The target is a DUF7168 domain-containing protein from Enterobacterales.

Target sequence: MVPGEITSETCRNIPSNALSVPGWLNALVTVVCMTAGCRSYYGWYQNSDHKKRRSVTFYGLGERPAVAGYLFGVVSRQLKRDAEHYLHTACAHPLLKLSTIRRRMDEYRLYWVAGVWTVLESFEPETSEKVLLDRWLTQQQRNLTPAKVRQPEGCRNAKKVRQAAWTAGRQAEIYPAMDYRSEEHSLQEVSNG

Starting minibinder: MTEEELERLEEAHEREYEAMLDFLSDIAEFISEYVPEETARKISANFFLAAEDFYNEALYELE

Structure prediction before any mutation:
């Protein structure tokens, strides 16, 4: 039996338009894919001001891309809130170079995502589903190349930054996205039965 | 645009961003001598956020 239909969900206004995808953003997209049972690719689109902006497209079986898009939105907003809170309360100081702050915030965001990952359940597509995903991507006739990812450079006092980030990520308020995923699983169970 | 040209643009963009961060760092440090510490910390955070917005906003235009 061929599994259900492959769909896609394109998320616009993602957190960075940088030419190289920041490592923390790539990690976030990866965690969302692993959680929702999807794959993704980056793209560009022209906004209303005729400026090129980065997007991410999730693709997967049935409602999984919609779940992924929703989850990505939820965790992106929570990461932004937690990262800005950390910046204001623990990180920013007039005697610290902003480049040092950049390194600490990159480290914070990356390990925040790692913390979220520890509380999310992985949902890997089955082998037959992977074949369908590969076929679907080929049929899109897109000229895709591997996205260039900017790795964080590391920072001083990394252990303290990582601990704060990990703790906050594990406590992120992601239950609305988890509820959405649970509903997806229920629909999938009926389909498989 | 060639892959080599894109890499040069990425490096230039990173260098320009780091130079902006260095410049704003000097300004934040200077201001910190004239305002309370709490205000100076807020200024530092706001300078970083503004620089980050510049870095993350439309780096290129399609036209």

Nothing here was measured: the structures and the effects on binding are all computer predictions.

The binder with E57→N is a weaker predicted hit than the starting design. E57, on the binder's second helix, forms a salt bridge with target R53. Neutral asparagine cannot supply that charge, a plausible cause of the loss, though the variant's pose is too uncertain to tell. The starting design stays as the parent, the best so far and the base for the next variant.

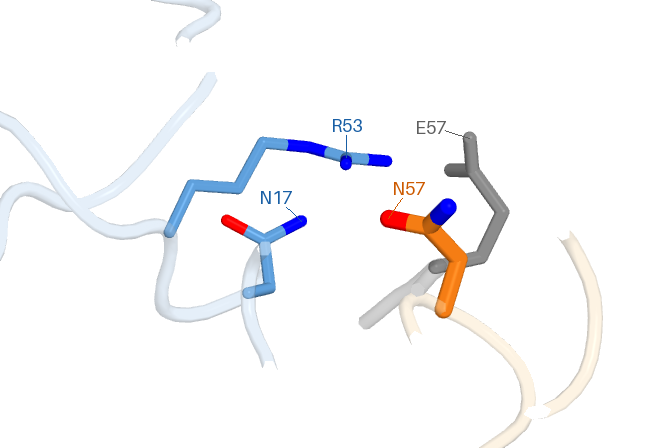
E57→N overlaid on the parent's pose near target N17 and R53, with the old side chain gray, the new one orange and target residues blue. Each close-up shows one of several predicted models, with close polar atoms joined by dashes; the text counts only contacts that most of the models share.

After L21→Y and A28→Y, the binder is expected to bind more loosely. On its first helix, L21 rests against target L98, S99 and R102, while A28 just grazes target P94. Two aromatic rings may crowd this face, but the variant has no reliable placement, and neither replacement can be blamed alone.

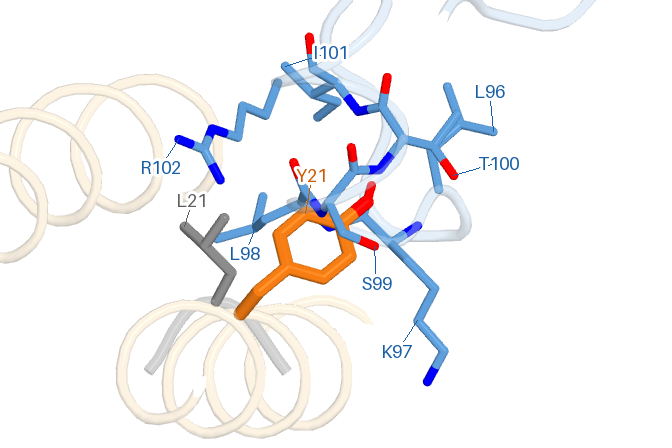
L21→Y overlaid on the parent's pose, beside target L96 through R102.

L21→I with Y55→G yields a looser predicted binder. The parent's L21 contacts target L98, S99 and R102, and Y55, on the second helix, covers target A18. Where the variant sits is unclear. Isoleucine branches closer to the backbone and may fit less well, while glycine removes the ring and tends to destabilize helices.

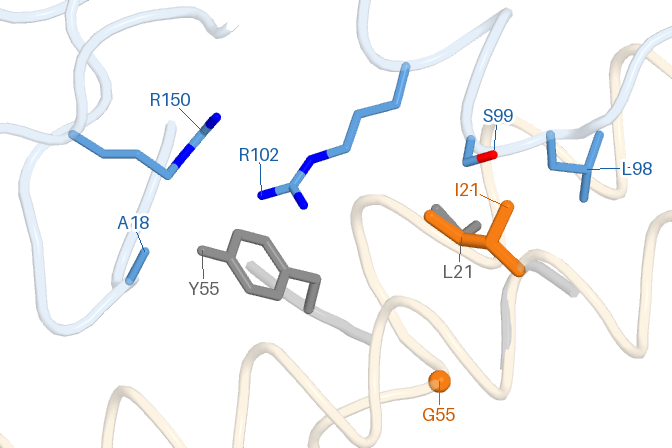
Y55→G and L21→I overlaid on the parent's pose, with target A18, L98, S99, R102 and R150.

Next is S44→Q, and the result is predicted to bind about as tightly as the parent. The second-helix serine touches target H93 and hydrogen-bonds to its backbone. Glutamine does both and reaches further, bonding to the backbone of target L96 and meeting L98 and I101. However, binder E29 and S32 lose target L95 and P94, which may cancel the gain. The parent keeps serine.

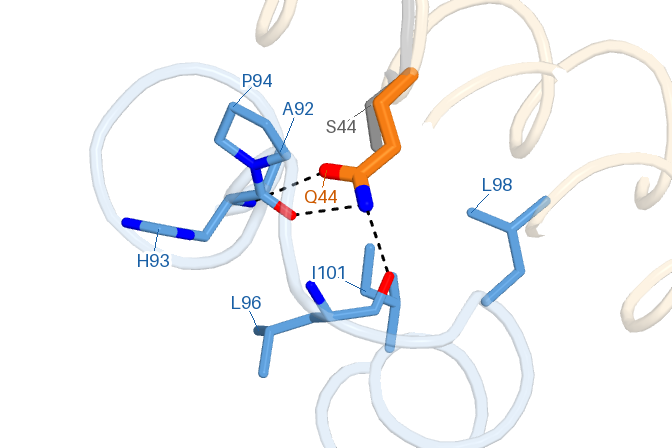
S44→Q among target H93, P94, L96, L98 and I101.

Introducing H13→Q raises the predicted affinity. The first-helix histidine has no consistent partner, whereas glutamine hydrogen-bonds to the backbone of target N17 and L19 and lies against A18 and L19. A flexible amide seems well suited to this loop's exposed backbone. Other contacts rearrange, with binder E10 switching its salt bridge from target K148 to R54. This variant becomes the parent.

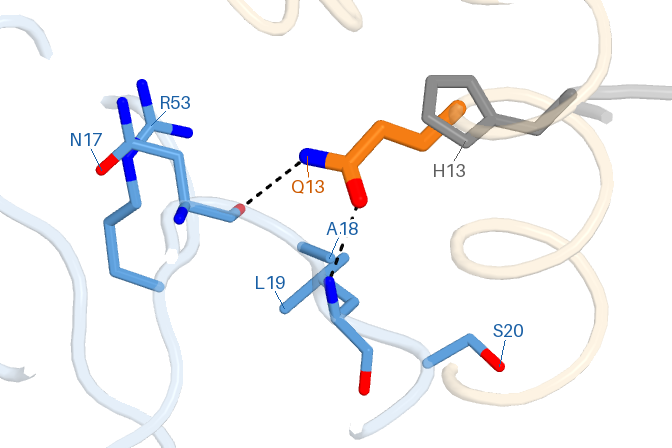
H13→Q beside target N17, A18, L19, S20 and R53.

With A40→F, the binder is a weaker predicted hit than its new parent. Alanine on the second helix already touches target P94, and phenylalanine finds no further partner. Binder E37 gains contact with that proline, but S32 loses it, and S44 loses its hydrogen bond to the target H93 backbone. The ring probably disturbs a close fit.

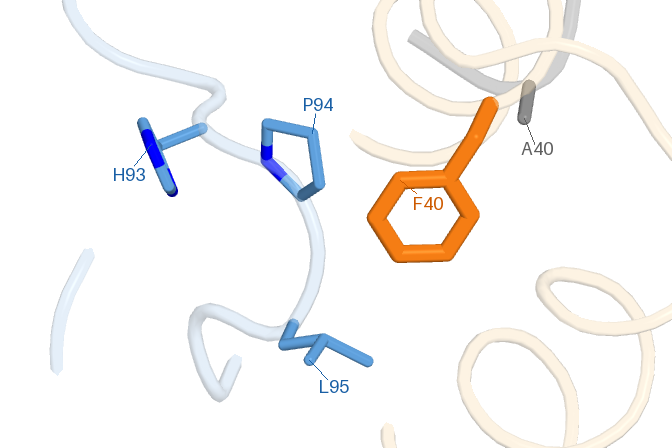
A40→F next to target H93, P94 and L95.

After L21→A and R41→L, predicted binding is far looser. In the parent, L21 sits against target L98 and R102, and second-helix R41 lies on target H93. The variant cannot be placed with confidence. Every variant that replaces L21 has fared worse, suggesting that leucine's shape matters, although each carries a second replacement.

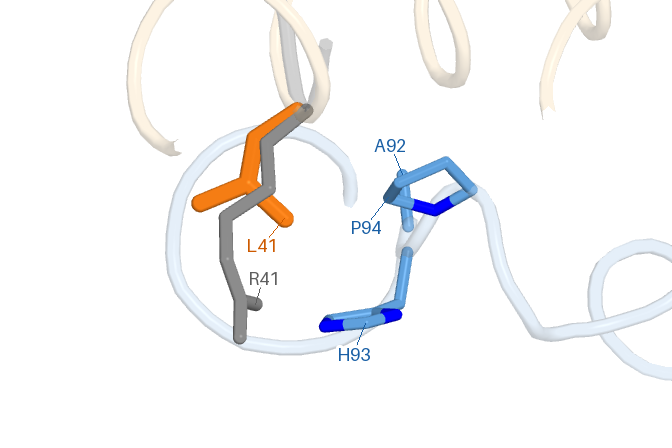
R41→L near target A92, H93 and P94.

L59→D and E63→D, applied together, yield a far tighter predicted binder. Both lie in the binder's C-terminal loop, where neither original residue holds on to the target. D59 now sits against target K51 and forms a salt bridge with it, while D63 remains free. Binder Y55 and N56 also gain hydrogen bonds to target R150 and S16. The new charge pair is the likelier explanation, though it is not tested alone. Both replacements carry forward.

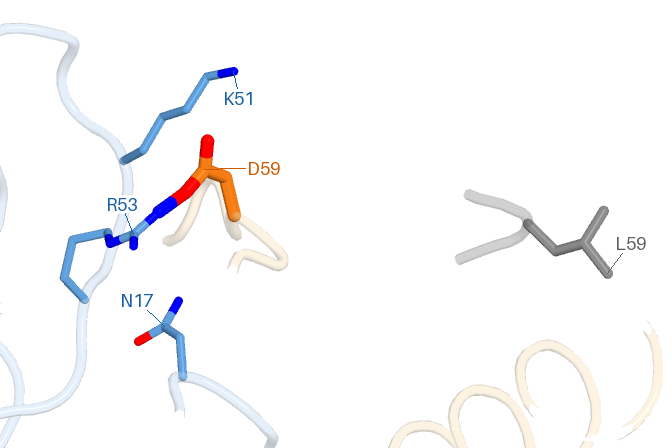
L59→D with target N17, K51 and R53, the earlier binder overlaid on the new pose.

The next variant carries Q13→E and is a looser predicted binder than the parent. Q13 touches target L19 and bonds to its backbone. Glutamate keeps those contacts and adds target A18 and S20, so the local picture does not explain the drop. Binder Y55 and N56 do lose their bonds to target R150 and S16, and holding a charge against the loop may carry a desolvation cost.

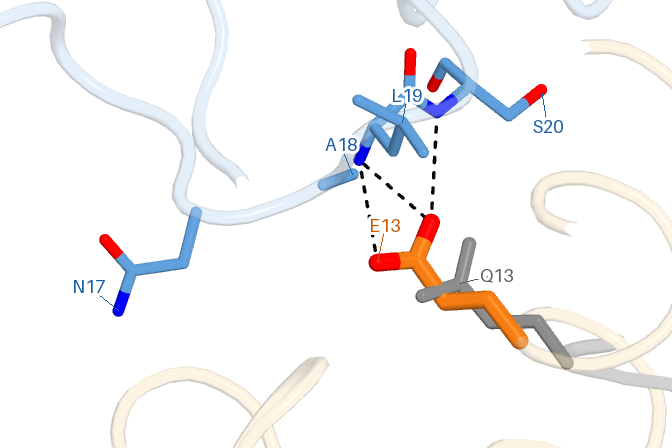
Q13→E alongside target N17 through S20.

Introducing D26→E and A45→S sharply lowers the computed affinity. First-helix D26 forms a salt bridge with target K97, which the longer glutamate fails to keep despite its identical charge. Second-helix A45 nestles against target L87 and H88, and serine trades that packing for a hydrogen bond to H88. Either could be costly, however conservative they look.

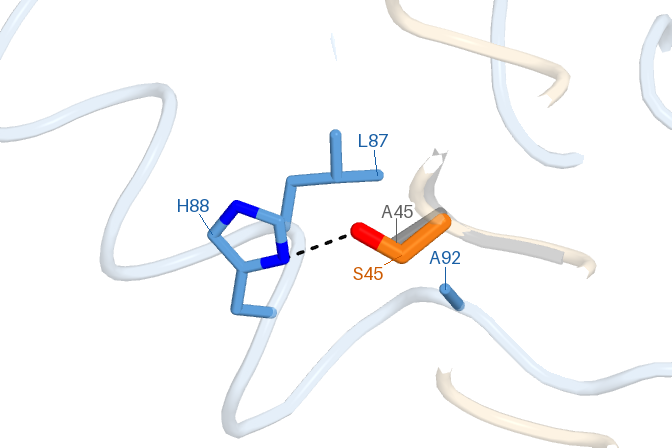
A45→S facing target L87, H88 and A92.

The binder with S25→V and D59→Y is a much weaker predicted hit. First-helix S25 touches target K97 and hydrogen-bonds to the L98 backbone, while D59 pairs with target K51. The variant gives no trustworthy pose, but valine lacks the hydroxyl and tyrosine lacks the charge, so both polar links are presumably gone.

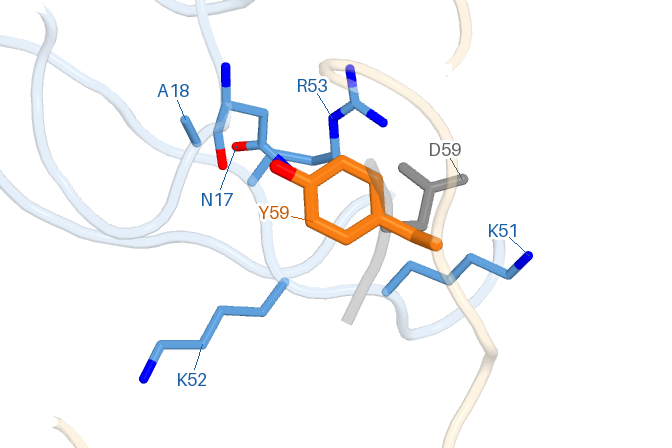
D59→Y overlaid on the parent's pose, near target N17, K51, K52 and R53.

After S25→Q and D59→E, the binder is again expected to bind far more loosely. Q25 retains serine's bond to the target L98 backbone, but E59 only brushes target K51, without aspartate's salt bridge. The binder shifts, and its L24, D26 and S44 lose their links to target L98, K97 and H93. Length seems to matter as well as chemistry at one or both positions.

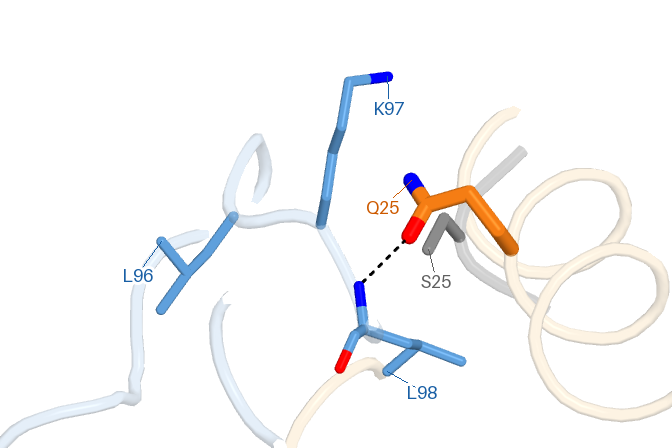
S25→Q beside target L96, K97 and L98.

N56→W together with Y60→T gives a looser predicted binder. N56, near the end of the second helix, hydrogen-bonds to target S16 and pairs backbone to backbone with N17. Tryptophan merely leans on target N17 and A18. In the binder's tail, Y60 bonds to the backbone of target N17 and L19 and packs against both and W44, whereas threonine makes no lasting contact. Either loss could account for the result.

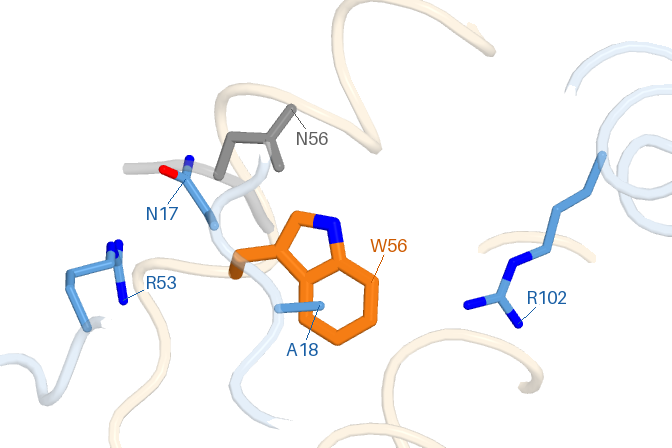
N56→W with target N17, A18, R53 and R102, the earlier binder overlaid on the new pose.

Now L6→Y and F47→L are evaluated, and the result is a tighter predicted binder than the parent. L6, early in the first helix, hardly reaches target L19. Tyrosine packs against target L19 and K148 and hydrogen-bonds to R54 and the L19 backbone. Nearby, binder E7 gains a salt bridge to target K148, and E10 a hydrogen bond to target S20. Second-helix position 47 only skims target L98 with either residue, so the contacts point to tyrosine without isolating it. Both replacements enter the parent.

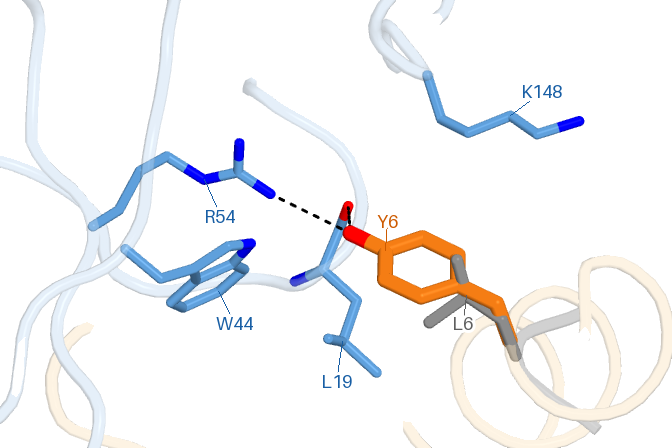
L6→Y among target L19, W44, R54 and K148.

Introducing Y55→L and D59→A greatly lowers the predicted affinity. Leucine still covers target A18 and adds N17, but cannot make Y55's hydrogen bond to target R102. Alanine gives up the salt bridges that D59 makes with target K51 and R53 in this parent. Binder Y6 also loses its hydrogen bonds. This fits a need for aspartate at 59, though position 55 may share the blame.

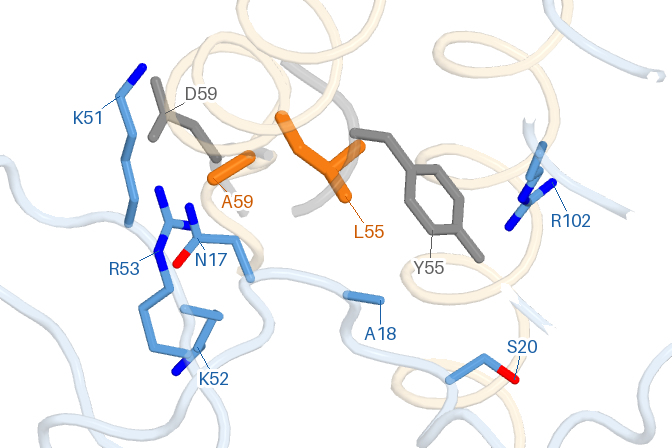
Y55→L and D59→A with target N17, A18, K51, R53 and R102.

With Y60→V and L62→V, the binder is a far weaker predicted hit. Both original tail residues lie against target W44, and Y60 also grips target N17 and L19. Neither valine keeps a stable contact, probably for lack of reach. The effect spreads to the first helix, where binder Y6 lets go of target R54 and K148.

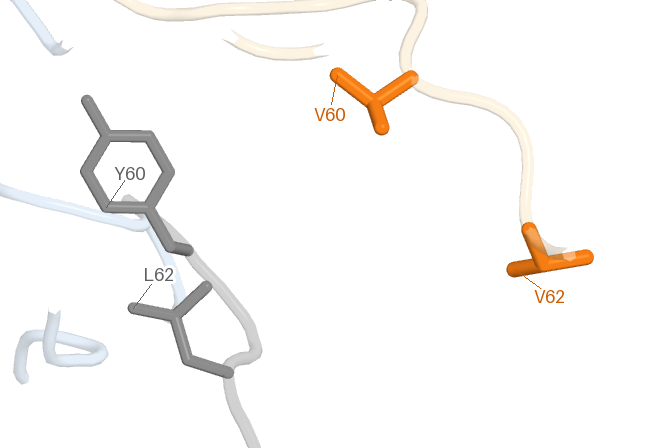
Y60→V and L62→V, the earlier binder overlaid on the new pose, with no target residue near enough to draw.

After L24→F and Y60→V, predicted binding is much looser. First-helix position 24 contacts target L98 as either leucine or phenylalanine. V60 again loses everything tyrosine holds, and binder Y6 moves off target L19 and K148 onto W44. Losing Y60 is the common thread with the previous variant, although a cost from F24 cannot be excluded.

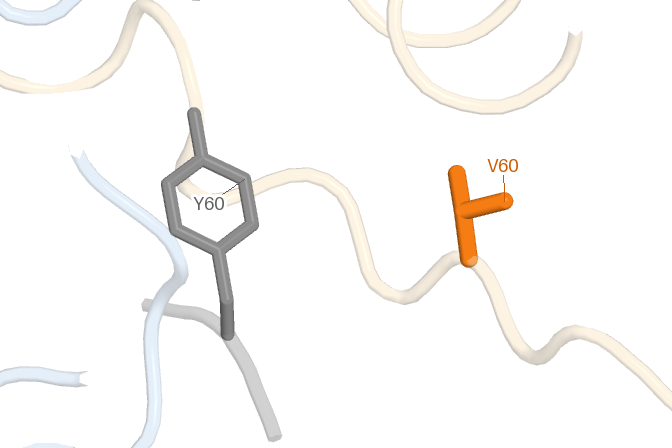
Y60→V, the earlier binder overlaid on the new pose, with no target residue within drawing range.

E18→R and L62→P, applied to the same parent, yield a far looser predicted binder. First-helix E18 forms a salt bridge with target R102. Arginine finds target E153 instead, but puts a positive charge beside R102. Proline drops L62's contact with target W44, and binder Y6 again leaves target L19 and K148. Charge repulsion and a loosened tail may both contribute.

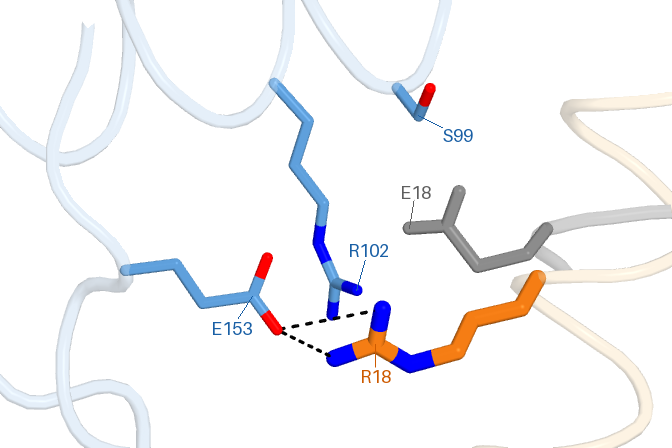
E18→R near target S99, R102 and E153.

The best design overall carries L6→Y, H13→Q, F47→L, L59→D and E63→D, and is predicted to bind far more tightly than the starting minibinder.

Final sequence: MTEEEYERLEEAQEREYEAMLDFLSDIAEFISEYVPEETARKISANLFLAAEDFYNEADYELD

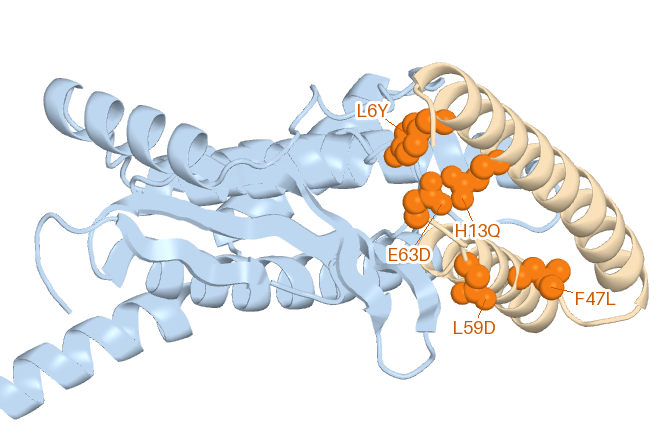
The final complex, with the target pale blue, the binder pale orange and side chains that differ from the start as orange spheres.

The predictions favor a binder that holds two regions of this target. Around the target's S16–S20 loop and W44, they favor side chains that both pack and hydrogen-bond: tyrosine at binder positions 6, 55 and 60 and neutral amides at 13 and 56, supported by L62. Around target L87 through M105, they favor a close fit from binder L21, L24 and the untested F48 and L49, with small residues at S25, A40 and A45.

The target's basic residues call for acidic partners of suitable length: binder D59 for target K51 and R53, E57 for R53, E18 for R102 and D26 for K97. The changes to avoid are neutralizing or reversing those charges, lengthening those two aspartates, adding bulk near target P94, putting an acid at binder position 13, and shortening Y60 or L62. Many of these preferences come from paired replacements, so they are less certain than those at binder positions 13, 40 and 57, which are tested singly.